Designing a minibinder against sarcosine oxidase subunit gamma

The target is sarcosine oxidase subunit gamma from Alphaproteobacteria.

Target sequence: MELEKMVFNLTSDKIKSETAINNRIAYDTGNQDEKHEIIIQDAGLVNIYNLRGSQRSSTFRKFFQLSLNVEVPNKACTFSSNDKTFVLQTSPDEWMILSNYNEIHQQVIELEKKLTKVHFAINNLSDQYQVIYISGEKSRFVLSKGCSIDLDPSVFGPKICAQTTLALTDITIFCTAKNSFTVICRNSYANYLVDWLEDASFDCSYKFLKS

Starting binder sequence: SREERIRELEDLLMLIQARAADLREEMAAVDGIDPAKYEFDKRLLDRVEKAIRETKAELAALR

Predicted structure:
Amino acid sequence: MELEKMVFNLTSDKIKSETAINNRIAYDTGNQDEKHEIIIQDAGLVNIYNLRGSQRSSTFRKFFQLSLNVEVPNKACTFSSNDKTFVLQTSPDEWMILSNYNEIHQQVIELEKKLTKVHFAINNLSDQYQVIYISGEKSRFVLSKGCSIDLDPSVFGPKICAQTTLALTDITIFCTAKNSFTVICRNSYANYLVDWLEDASFDCSYKFLKS
Amino acid sequence: SREERIRELEDLLMLIQARAADLREEMAAVDGIDPAKYEFDKRLLDRVEKAIRETKAELAALR
């Protein structure tokens, strides 16, 4: 397991062993007896790939679905998932793939072998991005203070994703449950964004969790 | 590339400097009025100012 992780991560100048926000300490502003209104969590090391290919190619979509064992979204701003992997369609011919499980690396290698006769591009983005979980009944309230899209549940609910801004920083965001979100941002902005979320939550019971 | 990294850090520096200025204004507004909010903002400002120093140092090393 550790050797396989090391081998698959050797494509960068530096092997990533901790997240951009790993040095933050756990923080809690709520009363011991109260449920927290918003929880921000470092997701830890998450495998992230960007995949481009023609959504009109049945061969591309078939091998994509078979190799990752997940339904491929066919509508931009939606995502599909299984128990290990999320697949977001971020634009008509572009997908973002997230998995906490290192088997994704071998699945990508197998996909590349099968796509020899179709145009595609796949890039490992794991070393460039921070993943943050945001949950709680005030999640939309806090996010709406700086998010440039409408987060009302009627238009941004489960199975919906978007590429947008939060606090003037580019993010990818997707909704996994009524009050649960995953936010992806570039590592350089991650501490700024968590600091912004903490400040935006000053009037809420707030908790920050390490991975 | 080096040029892309420099631009990214320059954009970040502008953003966190603006954030620090906003925090200083907020702290001044609550100073002597809301001690808990003042101390909350002060701890946040300390982290932002550290980030400013680190960003400037990295930019200096790249330029």

Every target–binder structure here is a model, and every binding outcome is a prediction drawn from those models.

Problem: What happens when the starting binder changes leucine 12 to lysine and aspartate 41 to asparagine?

Solution: The modelled interface deteriorates sharply, leaving no reliable pose. Leu12 originally rests against target Tyr189, while Asp41 lies near the like-charged target Asp199. Putting a charge into a hydrophobic contact is the likelier fault.

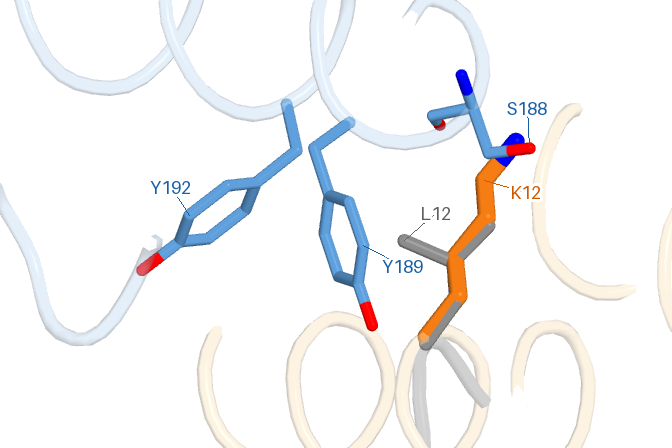
Leucine 12 (gray) to lysine (orange), overlaid on the earlier pose, with target Ser188, Tyr189 and Tyr192 (blue). The close-ups each come from a single predicted structure, whose polar contacts are dashed; the text follows the consensus of the predictions, so the two can differ.

Problem: How does the starting binder respond to leucine 15 to phenylalanine with arginine 43 to phenylalanine?

Solution: This mutant greatly underperforms in silico and cannot be placed with confidence. Leu15 nestles among target Leu168, Tyr189 and Tyr192, where a ring may be too bulky. Arg43 only grazes target Tyr27.

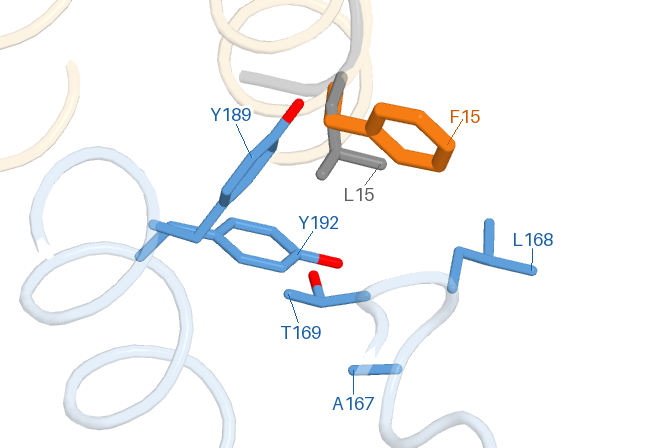
Leucine 15 to phenylalanine, overlaid on the earlier pose, with target Leu168, Tyr189 and Tyr192.

Problem: What follows from aspartate 11 to histidine with aspartate 41 to serine?

Solution: The modelled interface improves greatly. Where Asp11 hardly reaches target Tyr189, His11 lies against it and forms a hydrogen bond. Ser41 makes no lasting contact but removes a negative charge beside target Asp199, probably easing repulsion. Either mutation may contribute, and this mutant becomes the working design.

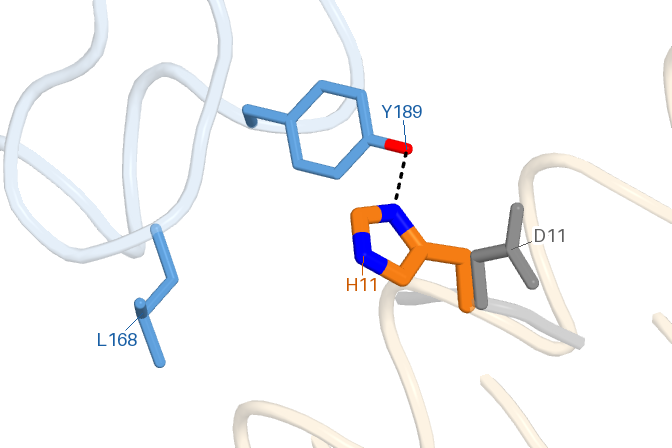
Aspartate 11 to histidine, with target Leu168 and Tyr189.

Problem: How does the working design fare with histidine 11 to glutamate and alanine 57 to arginine?

Solution: It underperforms badly in silico, with no dependable pose. Ala57 has no stable target contact, so suspicion falls on losing the His11 ring from target Tyr189.

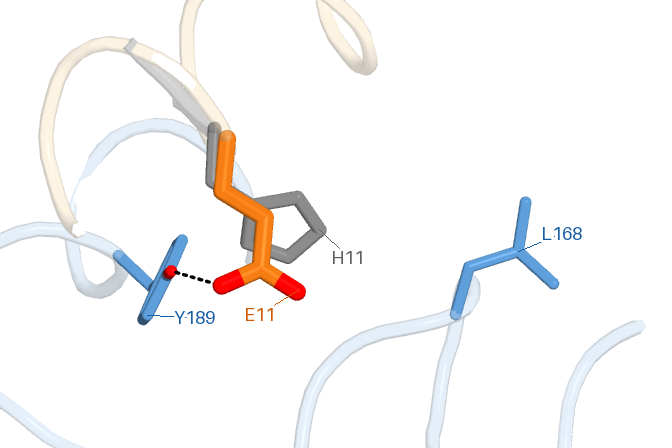
Histidine 11 to glutamate, with target Leu168 and Tyr189.

Problem: What comes of combining glutamate 8 to leucine, arginine 19 to histidine and lysine 37 to valine?

Solution: The modelled interface deteriorates markedly. Leu8 still touches target Arg186 and Tyr189 but forfeits the salt bridge to Arg186 and the hydrogen bond to target Ser188. Binder positions 19 and 37 lose their salt bridges to target Asp199, although His19 hydrogen-bonds to it. Lost charge pairing plausibly explains the decline.

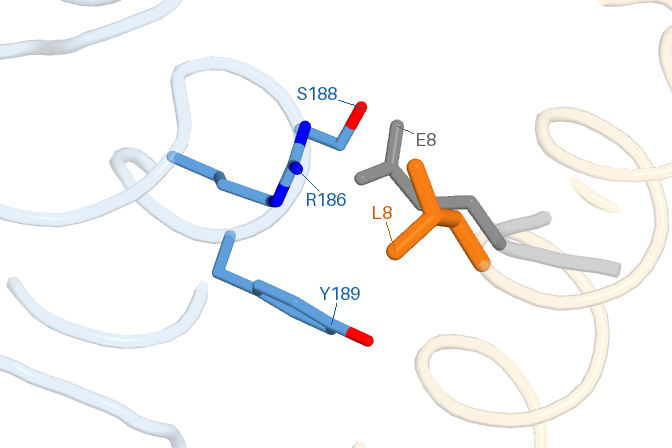
Glutamate 8 to leucine, with target Arg186, Ser188 and Tyr189.

Problem: What is the effect of arginine 5 to lysine with leucine 15 to alanine?

Solution: In silico, the mutant underperforms severely and finds no convincing pose. Arg5 hydrogen-bonds to target Ser188, but the greater loss is probably Leu15, since alanine is too short to fill its place among target Leu168, Tyr189 and Tyr192.

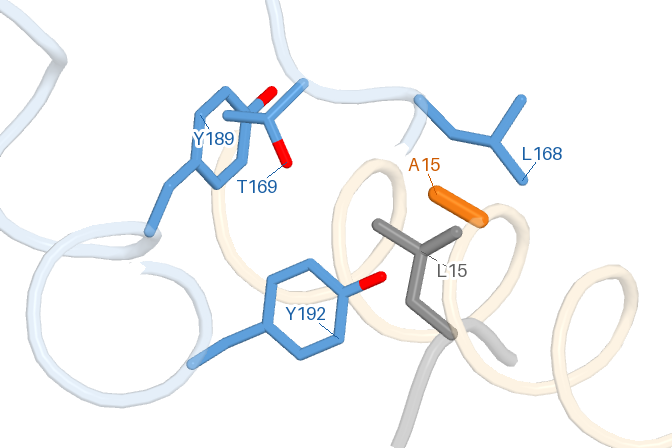
Leucine 15 to alanine, with target Leu168, Tyr189 and Tyr192.

Problem: On the binder's second helix, what do phenylalanine 40 to arginine and leucine 44 to isoleucine do?

Solution: The modelled interface deteriorates greatly, and the pose becomes uncertain. Both original residues lean on target Glu198 and Asp199, and Phe40 also meets target Phe202. Flexible, charged arginine may be a poor substitute for that ring.

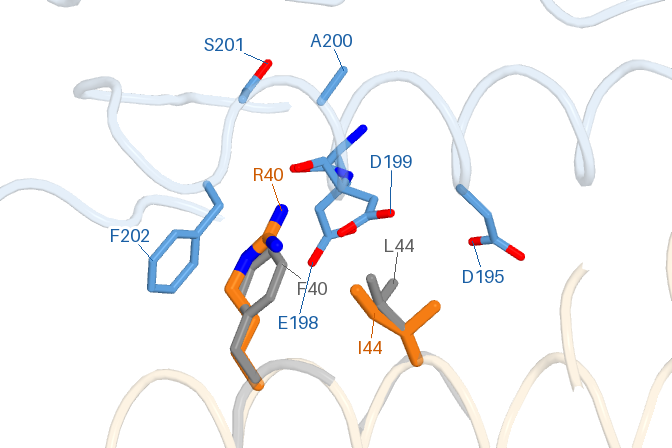
Phenylalanine 40 to arginine and leucine 44 to isoleucine, overlaid on the earlier pose, with target Glu198, Asp199 and Phe202.

Problem: How does leucine 44 to glutamate with valine 48 to serine compare?

Solution: It underperforms by a wide margin in silico. Glu44 replaces nonpolar packing with a negative charge beside target Asp195 and Glu198, which likely repel it. Ser48 gives up a faint touch on Asp195, and binder Ile16 loses contact with target Tyr192.

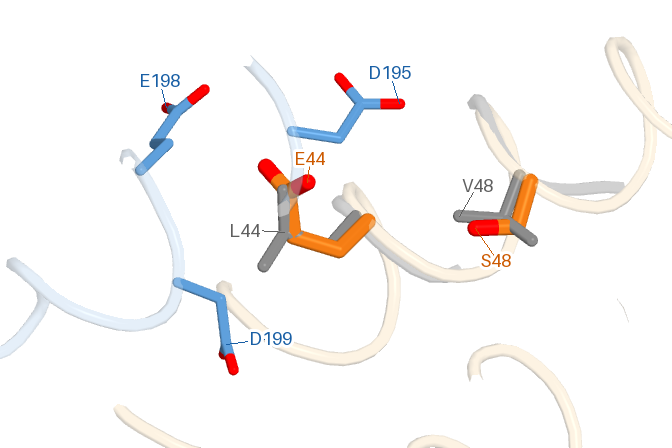
Leucine 44 to glutamate and valine 48 to serine, with target Asp195, Glu198 and Asp199.

Problem: What results from arginine 19 to tryptophan, phenylalanine 40 to histidine and leucine 44 to isoleucine?

Solution: The modelled interface improves, and all three mutations enter the working design. Trp19 trades a salt bridge for broad packing across target Tyr192, Asp195, Trp196 and Asp199. His40 keeps a ring against target Phe202 and hydrogen-bonds to Asp199, which binder Ile44 also touches. The credit cannot be divided, but Ile44 now looks an unlikely cause of the Arg40 mutant's decline.

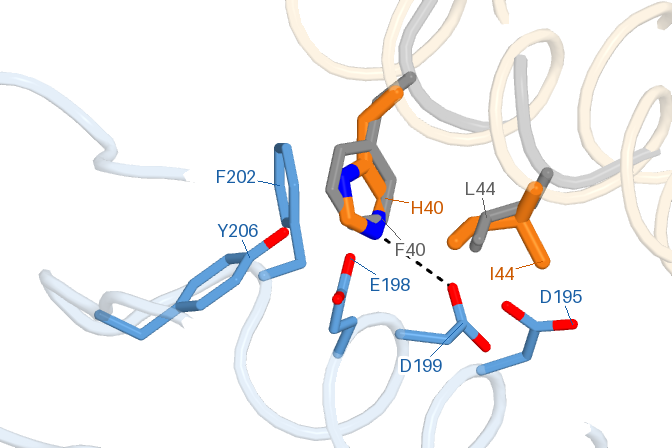
Phenylalanine 40 to histidine and leucine 44 to isoleucine, with target Asp195, Glu198, Asp199, Phe202 and Tyr206.

Problem: What about isoleucine 16 to leucine with threonine 55 to valine?

Solution: The modelled interface holds about level, so neither mutation is kept. Leu16 meets target Tyr192 as its isomer does, and binder position 55 has no persistent contact either way.

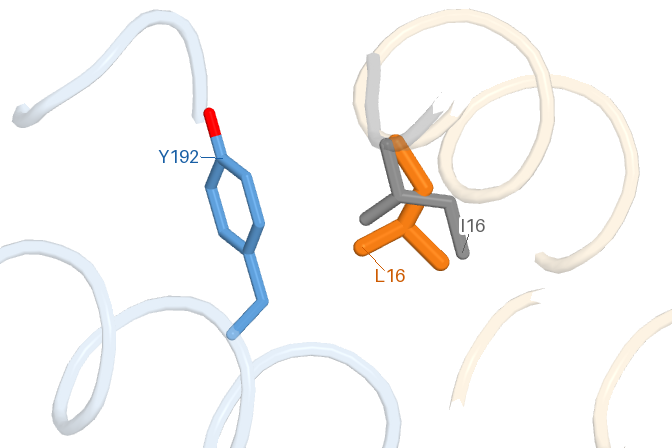
Isoleucine 16 to leucine, with target Tyr192.

Problem: How do glutamate 8 to lysine and tryptophan 19 to leucine affect the working design?

Solution: The mutant underperforms in silico and adopts a different pose. Lys8 leaves target Arg186, perhaps repelled, and lands by target Phe202. The smaller Leu19 sits against target Tyr189 and Tyr192, losing target Asp195, Trp196 and Asp199.

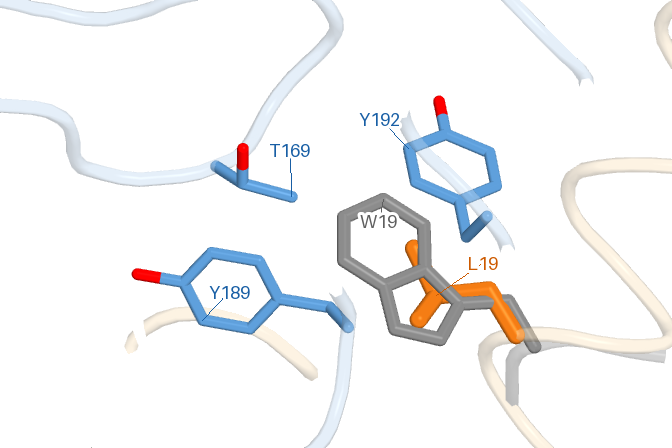
Tryptophan 19 to leucine, the earlier binder overlaid on the mutant's pose, with target Thr169, Tyr189 and Tyr192.

Problem: What happens with glutamate 4 to glutamine and arginine 47 to glutamine?

Solution: The modelled interface deteriorates. Neutral Gln4 loses the salt bridge to target Arg186, a plausible cost. Gln47 swaps salt bridges to target Asp195 and Glu198 for a hydrogen bond to Asp195, but its share in the outcome is unclear.

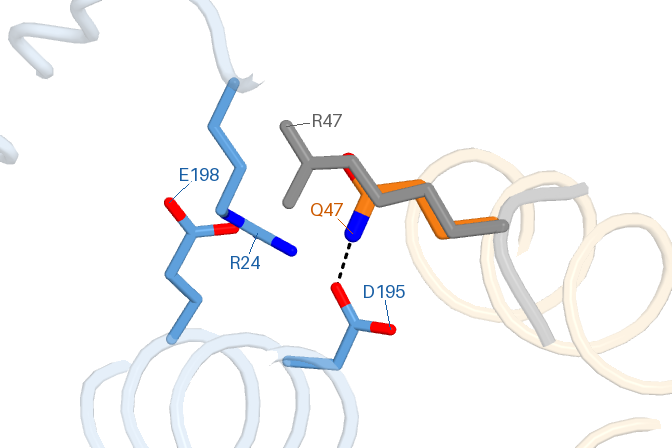
Arginine 47 to glutamine, with target Arg24, Asp195 and Glu198.

Problem: Where do histidine 11 to alanine and isoleucine 44 to alanine lead?

Solution: The mutant underperforms heavily in silico, without a trustworthy pose. Methyl groups presumably cannot replace the contacts of His11 with target Tyr189 and of Ile44 with target Asp199, and either loss could dominate.

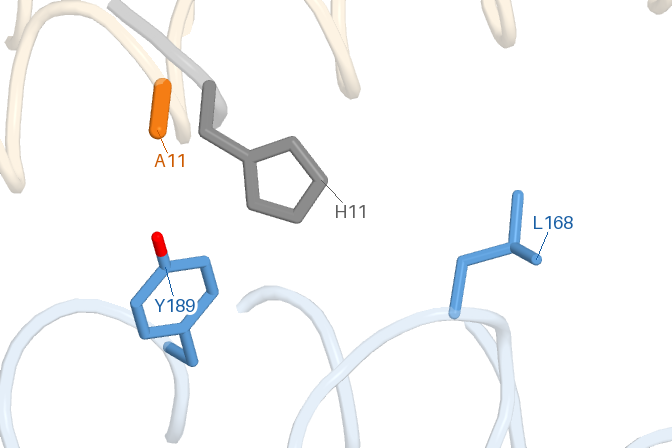
Histidine 11 to alanine, with target Leu168 and Tyr189.

Problem: How does alanine 21 to proline with arginine 47 to asparagine fare?

Solution: It outperforms the working design in silico and replaces it. Asn47 gives up arginine's salt bridges but touches and hydrogen-bonds to target Asp195, and may relieve repulsion from target Arg24. Binder His40 exchanges its bond to target Asp199 for contacts with target Tyr27 and Tyr206. Pro21 has no steady target contact and proline usually disturbs helices, so its role is unexplained.

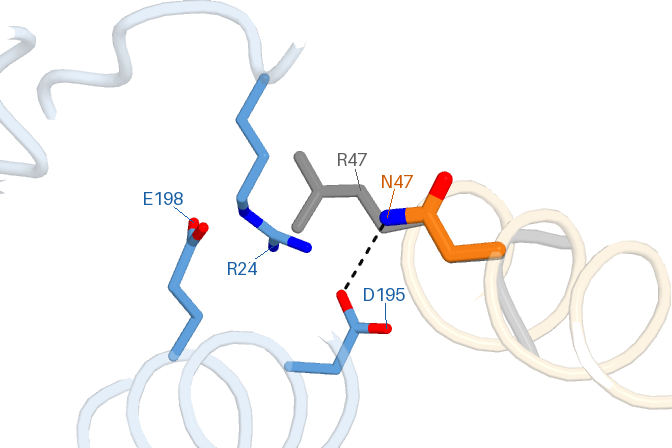
Arginine 47 to asparagine, with target Arg24, Asp195 and Glu198.

Problem: What do arginine 5 to alanine and glutamate 8 to aspartate bring?

Solution: Performance in silico is essentially unchanged, and the working design stays. Both positions lose hydrogen bonds to target Ser188, but Asp8 keeps the salt bridge to target Arg186, suggesting that the charge matters more.

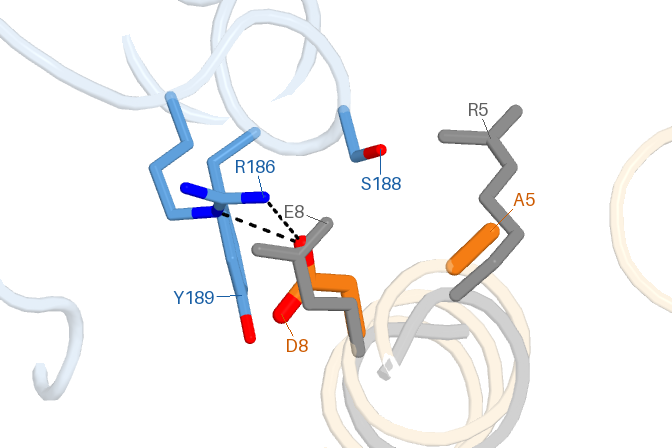
Glutamate 8 to aspartate and arginine 5 to alanine, with target Arg186, Ser188 and Tyr189.

Problem: What is the outcome of glutamate 8 to leucine with arginine 43 to tryptophan?

Solution: The modelled interface deteriorates steeply, and no credible pose emerges. Leucine cannot form a salt bridge with target Arg186. Arg43, though near target Arg24, rests on target Tyr27, pairs with target Glu198 and hydrogen-bonds to target Tyr206, so either mutation could be responsible.

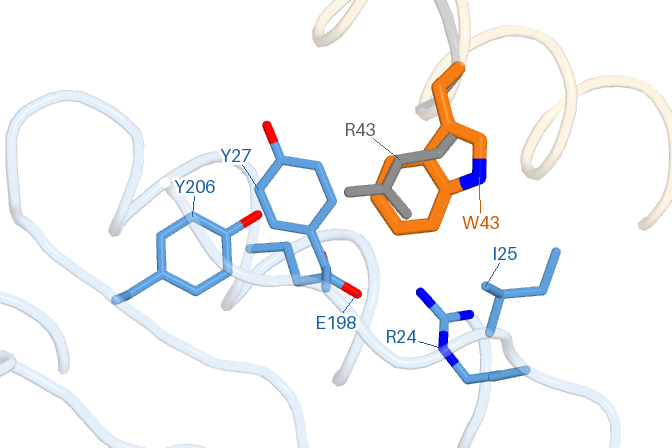
Arginine 43 to tryptophan, overlaid on the earlier pose, with target Arg24, Tyr27, Glu198 and Tyr206.

Problem: How does glutamate 8 to asparagine with lysine 37 to alanine perform?

Solution: It strongly underperforms in silico, its placement unresolved. Alanine removes the long side chain that reaches target Phe202, and asparagine lacks the charge that suits target Arg186. Every mutant without an acid at binder position 8 fares worse, though none isolates that mutation.

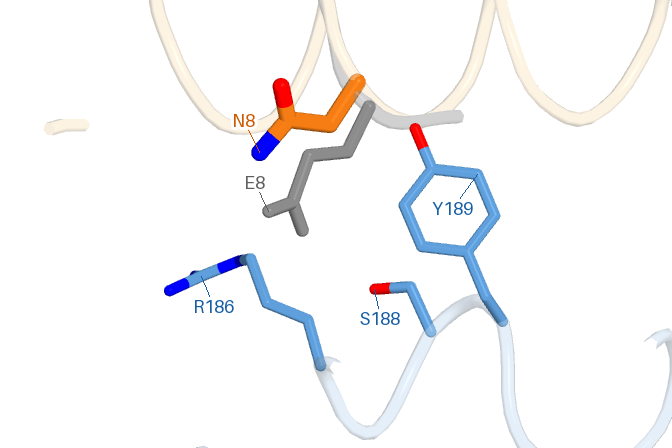
Glutamate 8 to asparagine, overlaid on the earlier pose, with target Arg186, Ser188 and Tyr189.

The best design overall carries His11, Trp19, Pro21, His40, Ser41, Ile44 and Asn47, and far outperforms the starting binder in silico, with a confidently predicted interface.

Final binder sequence: SREERIRELEHLLMLIQAWAPDLREEMAAVDGIDPAKYEHSKRILDNVEKAIRETKAELAALR

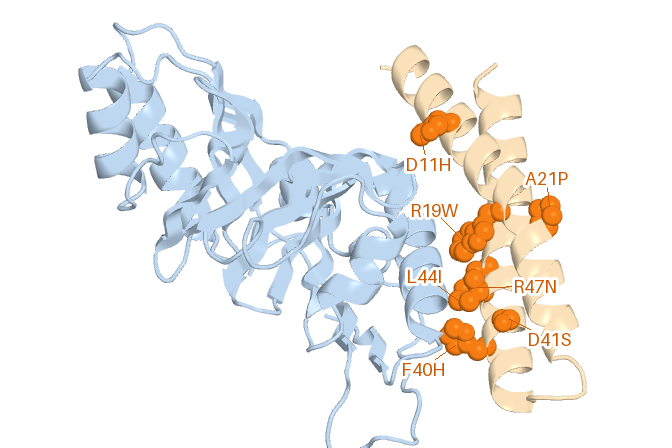
The final complex, with the target pale blue, the binder pale orange and side chains that differ from the start as orange spheres.

Because the mutations come in groups, each positional preference is an inference. On the binder's first helix, the predictions favor an acid at position 8, and perhaps 4, facing target Arg186, and histidine at 11 against target Tyr189. They favor leucine-sized aliphatic residues at 12, 15 and 16 over target Leu168, Tyr189 and Tyr192, and tryptophan at 19 reaching target Trp196.

On the second helix, they favor lysine at 37 and a ring such as histidine at 40 beside target Phe202, with arginine at 43 near target Glu198. Along target Asp195 and Asp199, they favor serine at 41, isoleucine or leucine at 44 and asparagine at 47. They argue against removing the acid at 8, charging position 12, shrinking or enlarging Leu15, and placing acids at 11, 41 or 44.